The binder covered a patch of helices and loops, edged by short strands, on an Rrf2 family nitric oxide-sensitive transcriptional repressor from Actinomadura coerulea. The patch had a largely nonpolar middle and charged side chains around its rim.

Target sequence: MHLTQSTDLALRVLMLLGARDERRSAAELAESLRVAPQHMAKIVQRLRRDGFVSTTRGRGGGVVLAGGVTDLPVGEIVRVLEGPGEAVECDSPPCPLRGDCRLRGALRAAQEGFLASLNRVRLRELVADPTGPVLLSLAPPASAGAPSPVEEGL

Starting binder, a 70-residue minibinder: QIDYEALSPEELQRLFAEYLERDPEILRRNAREIRRAFRRALERTDDDAIRAGLRLGLKIIDYLLEAAQQ

Here is the predicted structure of the unmutated complex.
């Protein structure tokens, strides 16, 4: 199971904002995550619409986390970002292939298990410890937001 | 019994997150009162970031209640 690319990028934005607990411009977010500015604008608009961030315009403006977001269980964040989800249905009415319906049921249960596992972790915990980002890197993109200290024991 | 409407927005959101993680049944039993507290906090708050978080909490409560009707 993996997150949609849009949800993965949205989570990375939230982690970046949570890691420093400070306002960042959309341009800074785009640069940090290496995405086109127009794509970042769509992600920020989605996050604002869903209630995860607040935005201000003008000098000193930017994107900040909404109150309480860092305390939320990660699985609930993902659930809101993915929305009601569109189960793959053969047709609407019910599919006549009963074997395929059982497979979709099993896949739905696995997805709920995935979200339940993420609910054992709050966003605050992901940005406080380098170990947390591994759980969210089940998709192939490069991890974001974690500071990478140059200090290595050589 | 906790008076949810007496909590600050930050306190309300923190308690809500703890219920989500540890005991969603408390949320279900108190959903009407908690939802009312979120709405009252929203009416009395001018900070856009705090208001956004309160609206998100209301959305999560609605998702939780829809799932519980199973």
């Amino acid at each position: 199971m993996h997150l949609t690319q849009s949800t993965d990028l949205a989570l990375r934005v939230l982690m970046l904002l949570g890691a420093r607990d400070e306002r960042r411009s959309a341009a800074e977010l785009a640069e940090s995550l290496r995405v086109a500015p127009q794509h970042m604008a769509k992600i920020v608009q989605r996050l604002r619409r869903d209630g995860f961030v607040s935005t201000t315009r003008g000098r000193g403006g930017g994107v900040v986390l909404a109150g309480g977001v860092t305390d939320l269980p990660v699985g609930e964040i993902v659930r809101v970002l993915e929305g009601p989800g569109e189960a793959v249905e053969c047709d609407s009415p019910p599919c006549p292939l009963r074997g395929d319906c059982r497979l979709r049921g099993a896949l739905r249960a696995a997805q709920e298990g995935f979200l339940a596992s993420l609910n054992r972790v709050r966003l605050r915990e992901l940005v406080a410890d380098p170990t947390g980002p591994v759980l969210l890197s089940l998709a192939p993109p490069a991890s974001a937001g974690a500071p990478s200290p140059v200090e290595e024991g050589l | 019994q906790i008076d949810y409407e007496a909590l600050s927005p930050e306190e309300l959101q923190r308690l809500f997150a703890e219920y989500l993680e540890r005991d969603p049944e408390i949320l279900r039993r108190n959903a009407r009162e908690i939802r009312r507290a979120f709405r009252r906090a929203l009416e009395r708050t001018d900070d856009d970031a705090i208001r956004a978080g309160l609206r998100l909490g209301l959305k999560i409560i609605d998702y939780l209640l829809e799932a519980a009707q199973q």

The binder's first helix lay along target Gly67, Asp71, Pro73 and Arg122, while its third helix crossed target Asp50, Gly51, Phe52, Leu72, Arg79 and Val80. All structures and binding effects here, however plausible, were computed rather than measured.

## Mutant 1: Ala52Thr

There was reason to expect that Ala52Thr made binding to the target much weaker. Binder Ala52, in the third helix, had rested against target Gly51, and with threonine the complex could no longer be modelled reliably. Glycine has no side chain, so it lets a partner come very close to the backbone. A residue branched at its first side-chain carbon probably did not fit that gap. The starting design remained the running best.

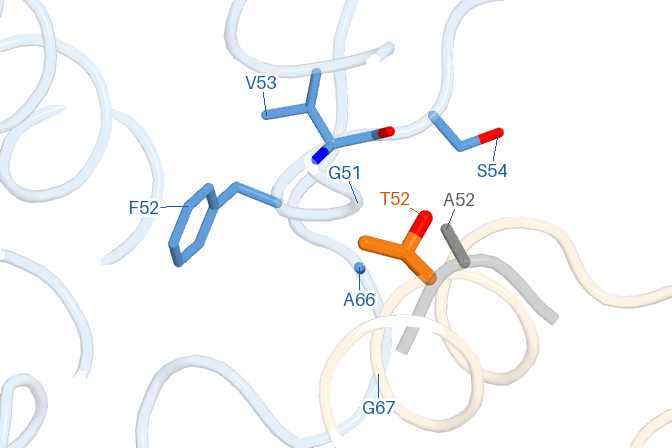
Ala52Thr laid onto the earlier pose near target Gly51, Ala66 and Gly67, with the old side chain gray, the new one orange and target residues blue. Each close-up shows one of several predicted models, with close polar atoms joined by dashes; the text counts only contacts that most of the models share.

## Mutant 2: Leu20Phe and Glu21Gln

Judged against the running best, Leu20Phe with Glu21Gln conferred greatly diminished predicted binding. In the first helix, Phe20 kept leucine's contact with target Pro73 and also reached target Glu76, as did binder Ile60. Gln21 still touched target Arg122 but, being neutral, lost the glutamate's salt bridge. An ill-fitting ring, the missing charge pair or both could have been responsible. Neither substitution was kept.

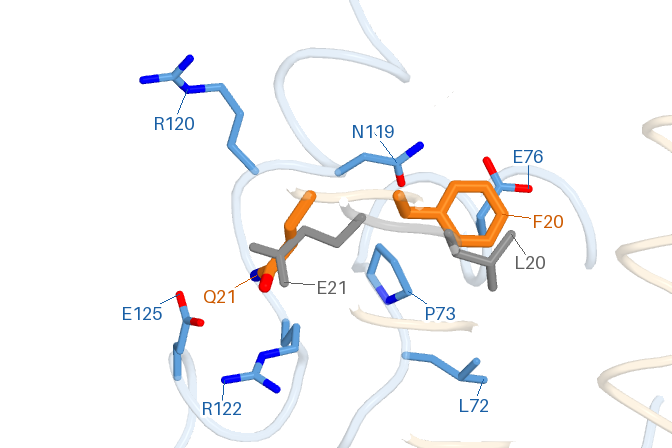
Leu20Phe and Glu21Gln, shown with target Pro73, Glu76 and Arg122.

## Mutant 3: Gln13Leu and Arg14Lys

In the variant with Gln13Leu and Arg14Lys, the modelled interaction with the target was strengthened. Binder Gln13 had hydrogen-bonded to the backbone of target Gly67 and leaned on Gly68, whereas Leu13 simply lay against Gly67. Next door in the first helix, Arg14 had only grazed target Asp71, and Lys14 made no lasting contact.

An exposed hydrogen bond often earns little because water competes for it, so covering the loop with leucine may have been the better trade. This mutant alone could not separate the two substitutions, and both went into the new running best.

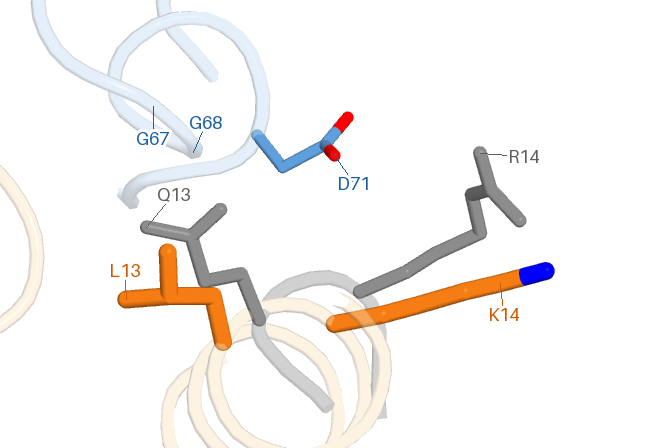
Gln13Leu and Arg14Lys beside target Gly67, Gly68 and Asp71.

## Mutant 4: Leu20His

With Leu20His present, the binder's hold on the target was predicted to loosen sharply. Like phenylalanine before it, histidine touched both target Pro73 and Glu76. Elsewhere, binder Phe16 picked up target Leu72, but binder Ala52 came away from Gly51 and binder Tyr63 from Pro84.

Those distant changes suggested that the binder had shifted. Both mutants with a ring at position 20 fared badly, so a flat, rigid side chain may have fitted against Pro73 less well than leucine. Leu20 stayed.

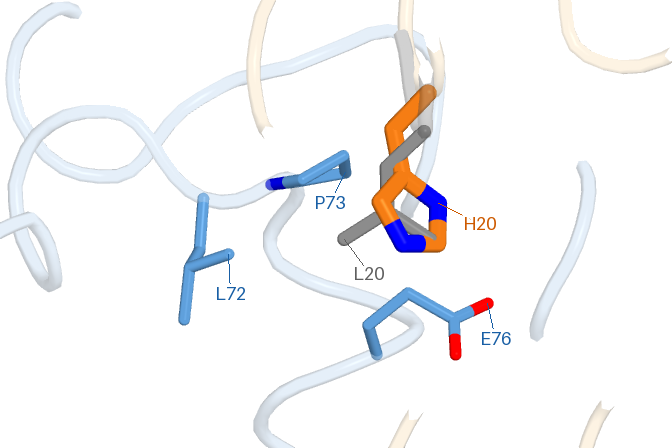
Leu20His next to target Leu72, Pro73 and Glu76.

## Mutant 5: Ile50Arg and Ala52Ser

Bearing Ile50Arg and Ala52Ser, the binder was predicted to bind with about the same strength. Both sites were in the third helix. Arg50 only brushed target Gly67, as isoleucine had, and Ser52 preserved alanine's contact with target Gly51. Binder Lys59 also gained a contact with target Val80.

Serine is essentially threonine without the methyl group, so the trouble with Thr52 had probably been bulk more than the hydroxyl. The running best was unchanged.

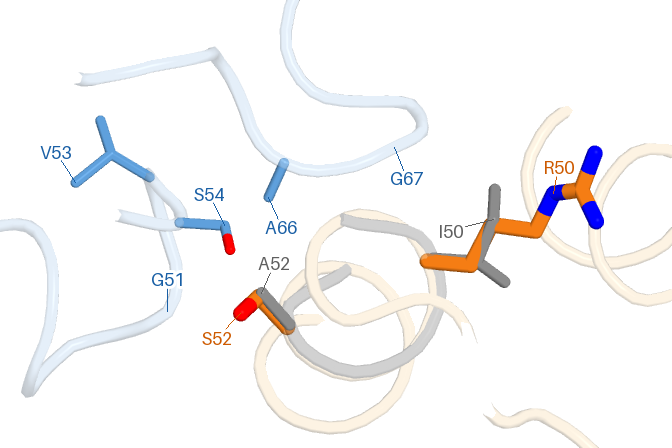
Ile50Arg and Ala52Ser near target Gly51, Ala66 and Gly67.

## Mutant 6: Ala52Trp

There was reason to expect that Ala52Trp made binding far weaker. Where alanine had nestled against target Gly51, the largest side chain left no trustworthy bound arrangement. Together with the threonine and serine results, this pointed to a tight size limit, beyond which a side chain presumably held the third helix off the target. Ala52 was retained.

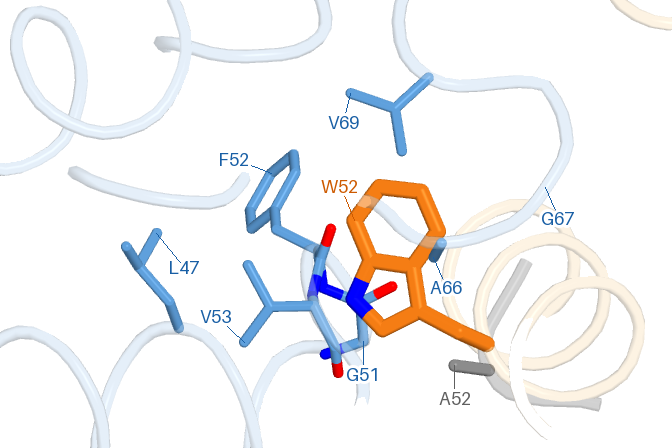
Ala52Trp superimposed on the earlier pose, among target Gly51, Phe52, Val53 and Ala66.

## Mutant 7: Leu64His

Judged against the running best, Leu64His conferred improved predicted binding. Binder Leu64, late in the third helix, had made no consistent contact with the target. His64 lay against target Glu76 and hydrogen-bonded to it.

An imidazole can donate a hydrogen bond to a carboxylate, which leucine cannot, so the gain most likely came from giving this acidic rim residue a polar partner. His64 was carried forward.

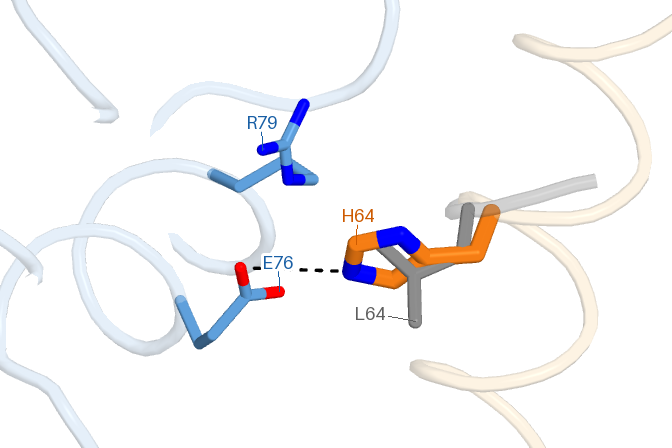
Leu64His with target Glu76 and Arg79.

## Mutant 8: Glu18Lys and Ile50Leu

In the variant with Glu18Lys and Ile50Leu, the computed interaction was essentially preserved. Binder Glu18, in the first helix, had only skimmed target Arg122, and lysine had no persistent contact there. Leu50 stayed as marginal to target Gly67 as isoleucine and arginine had been. Even a charge reversal passed, probably because both sites lay at the fringe of this interface. Neither substitution was adopted.

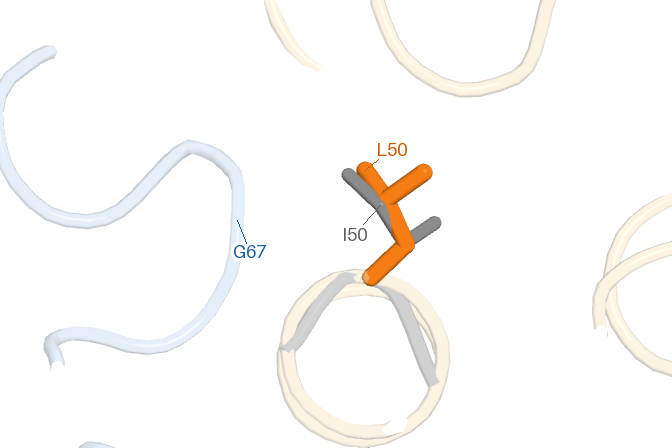
Ile50Leu beside target Gly67.

## Mutant 9: Ala17Lys

With Ala17Lys present, the binder's hold was expected to loosen greatly. Binder Ala17 had sat against target Asp71, and the lysine mutant gave no dependable model of the complex. Lysine might seem a natural partner for aspartate, but the first helix apparently ran too close to the target here for a long side chain. Repulsion from nearby target Arg122 may have added to the cost. Ala17 stayed.

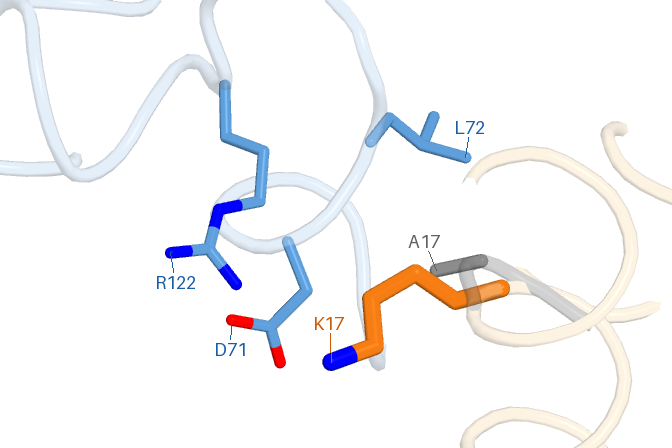
Ala17Lys near target Asp71, Leu72 and Arg122.

## Mutant 10: Glu21Tyr

Bearing Glu21Tyr, the binder was predicted to bind the target more strongly. Binder Glu21 had formed a salt bridge with target Arg122, but it also sat near the like charge of target Glu125. Tyr21 spread across target Pro73, Arg120 and Arg122, and binder Glu18 took over the salt bridge to Arg122.

Aromatic rings pack well against proline and arginine, so tyrosine plausibly added buried surface while removing a repulsion. Glutamine would also have removed that repulsion, but it lacked the ring and was tried only alongside Phe20. Tyr21 joined the running best.

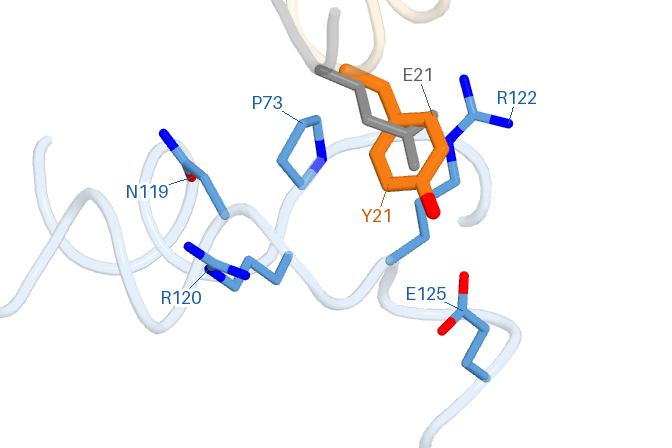
Glu21Tyr among target Pro73, Arg120, Arg122 and Glu125.

## Mutant 11: Tyr63Leu

There was reason to expect that Tyr63Leu made binding neither stronger nor weaker. Leucine at this third-helix position met target Arg79, Val80 and Pro84, just as tyrosine had, although binder Ile60 lost touch with target Glu76. The site seemed to need nonpolar cover more than a ring or hydroxyl in particular. The running best kept Tyr63.

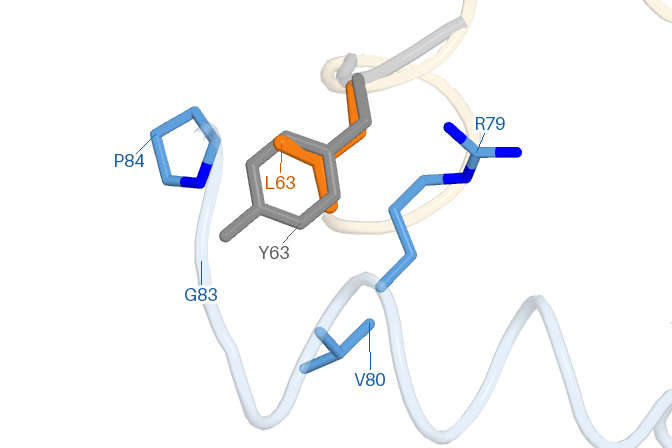
Tyr63Leu against target Arg79, Val80 and Pro84.

## Mutant 12: Asp48Glu

Judged against the running best, Asp48Glu conferred no appreciable change in predicted binding. Either acid, near the start of the third helix, made only glancing contact with target Ser54. The extra methylene kept the charge and found no new partner, so Asp48 remained.

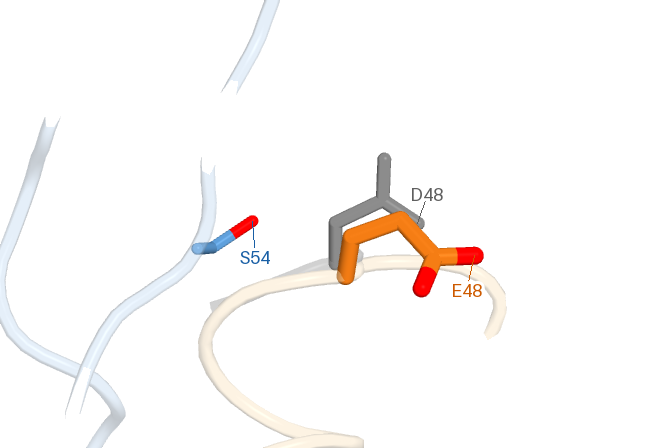
Asp48Glu near target Ser54.

## Mutant 13: Lys14Ala

In the Lys14Ala variant, the modelled interaction was about as strong as before. Binder Lys14 had at most brushed target Asp71, and alanine made no regular contact. Removing the charge and most of the side chain cost nothing evident, which suggested that the lysine contributed little. The substitution was not taken up.

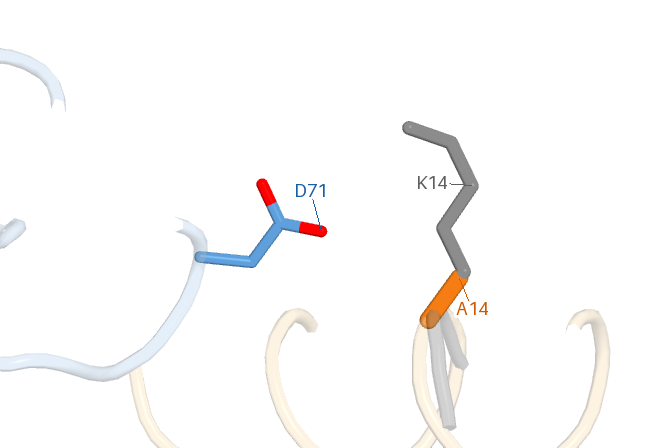
Lys14Ala near target Asp71.

## Mutant 14: Leu56Glu

With Leu56Glu present, the binder's hold was predicted to loosen drastically. Binder Leu56, in the middle of the third helix, had covered target Gly51, Phe52 and Val80. With glutamate, no convincing complex emerged. Burying a carboxylate on this nonpolar patch would strip away its water without supplying a countercharge, which likely explained the loss. Leu56 was retained.

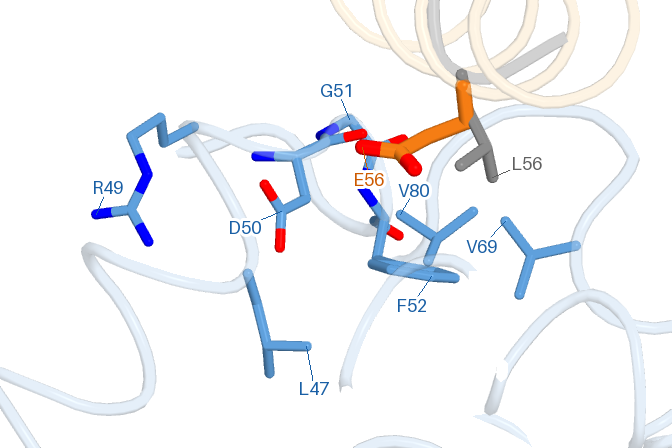
Leu56Glu placed on the earlier pose, facing target Gly51, Phe52 and Val80.

## Mutant 15: Leu56Val

Bearing Leu56Val, the binder was predicted to bind with roughly unchanged strength. Valine kept leucine's contacts with target Gly51, Phe52 and Val80 and also touched Asp50. Set beside the glutamate result, this implied that nonpolar character mattered more here than exact size. Leucine stayed in the running best.

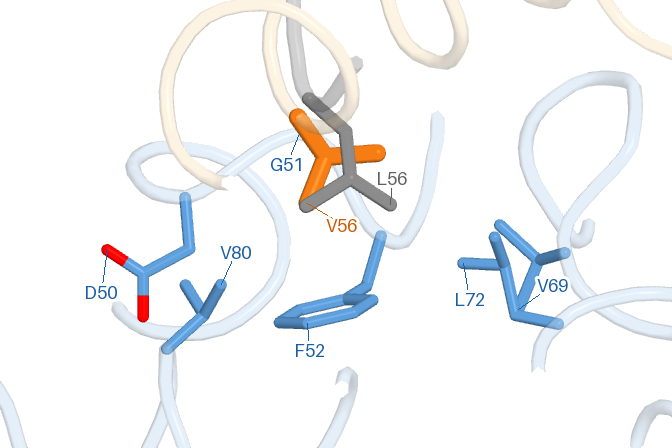
Leu56Val with target Asp50, Gly51, Phe52 and Val80.

## Mutant 16: Lys14Arg

There was reason to expect that Lys14Arg left binding about where it was. The restored arginine, like lysine, only grazed target Asp71, and Lys14 was kept. Since arginine, lysine and alanine all performed alike here, the gain in mutant 3 most likely came from Gln13Leu.

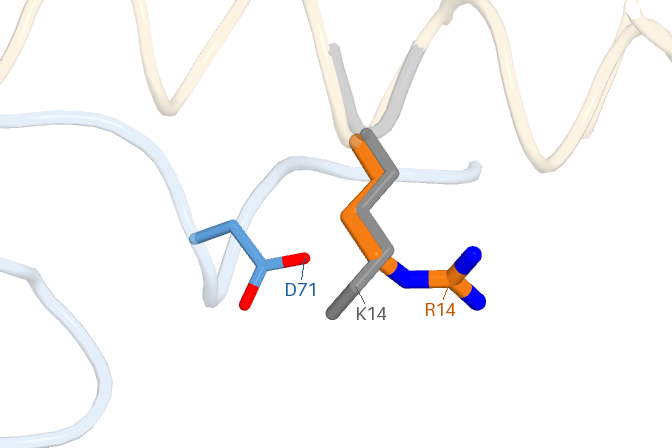
Lys14Arg beside target Asp71.

## What the predictions favored

The best design overall was mutant 10, which carried Gln13Leu, Arg14Lys, Glu21Tyr and Leu64His. Its modelled interface was confident, and its predicted binding was far better than that of the starting design.

Final sequence: QIDYEALSPEELLKLFAEYLYRDPEILRRNAREIRRAFRRALERTDDDAIRAGLRLGLKIIDYHLEAAQQ

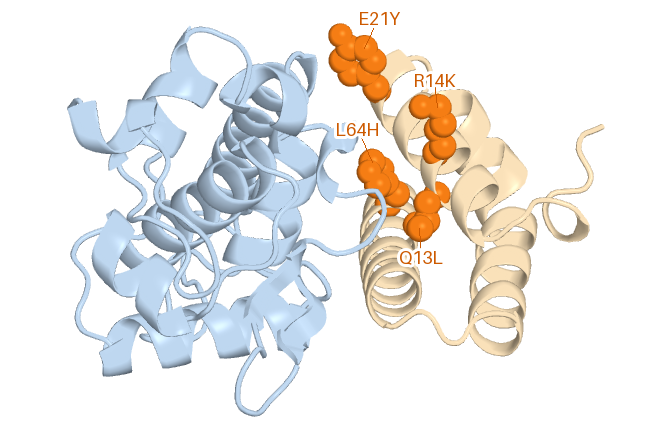
The whole final complex, with the target pale blue, the binder pale orange and side chains that differ from the start as orange spheres.

The predictions favored nonpolar side chains across the middle of the site: leucine or valine at binder position 56 over target Phe52 and Val80, leucine at 20 against Pro73, and tyrosine or leucine at 63 over Arg79, Val80 and Pro84. Where the helices ran closest to the target, they favored small residues, with alanine at 17 against Asp71 and alanine or serine at 52 against Gly51.

Around the rim, the preferred partners were tyrosine at binder position 21 across target Pro73, Arg120 and Arg122, histidine at 64 for Glu76, and probably leucine at 13 on Gly67. The final model also had binder Ala49 hydrogen-bonded backbone to backbone with target Gly67, Lys59 paired with target Asp50, and Ile60 on target Leu72 and Val80, though those binder positions were never varied. Positions 14, 48 and 50 tolerated what was tried, as did 18 before it formed its salt bridge.

The things to avoid, by these predictions, were branching or bulk at binder position 52, a long basic side chain at 17, a buried acid at 56, and histidine or possibly any ring at 20.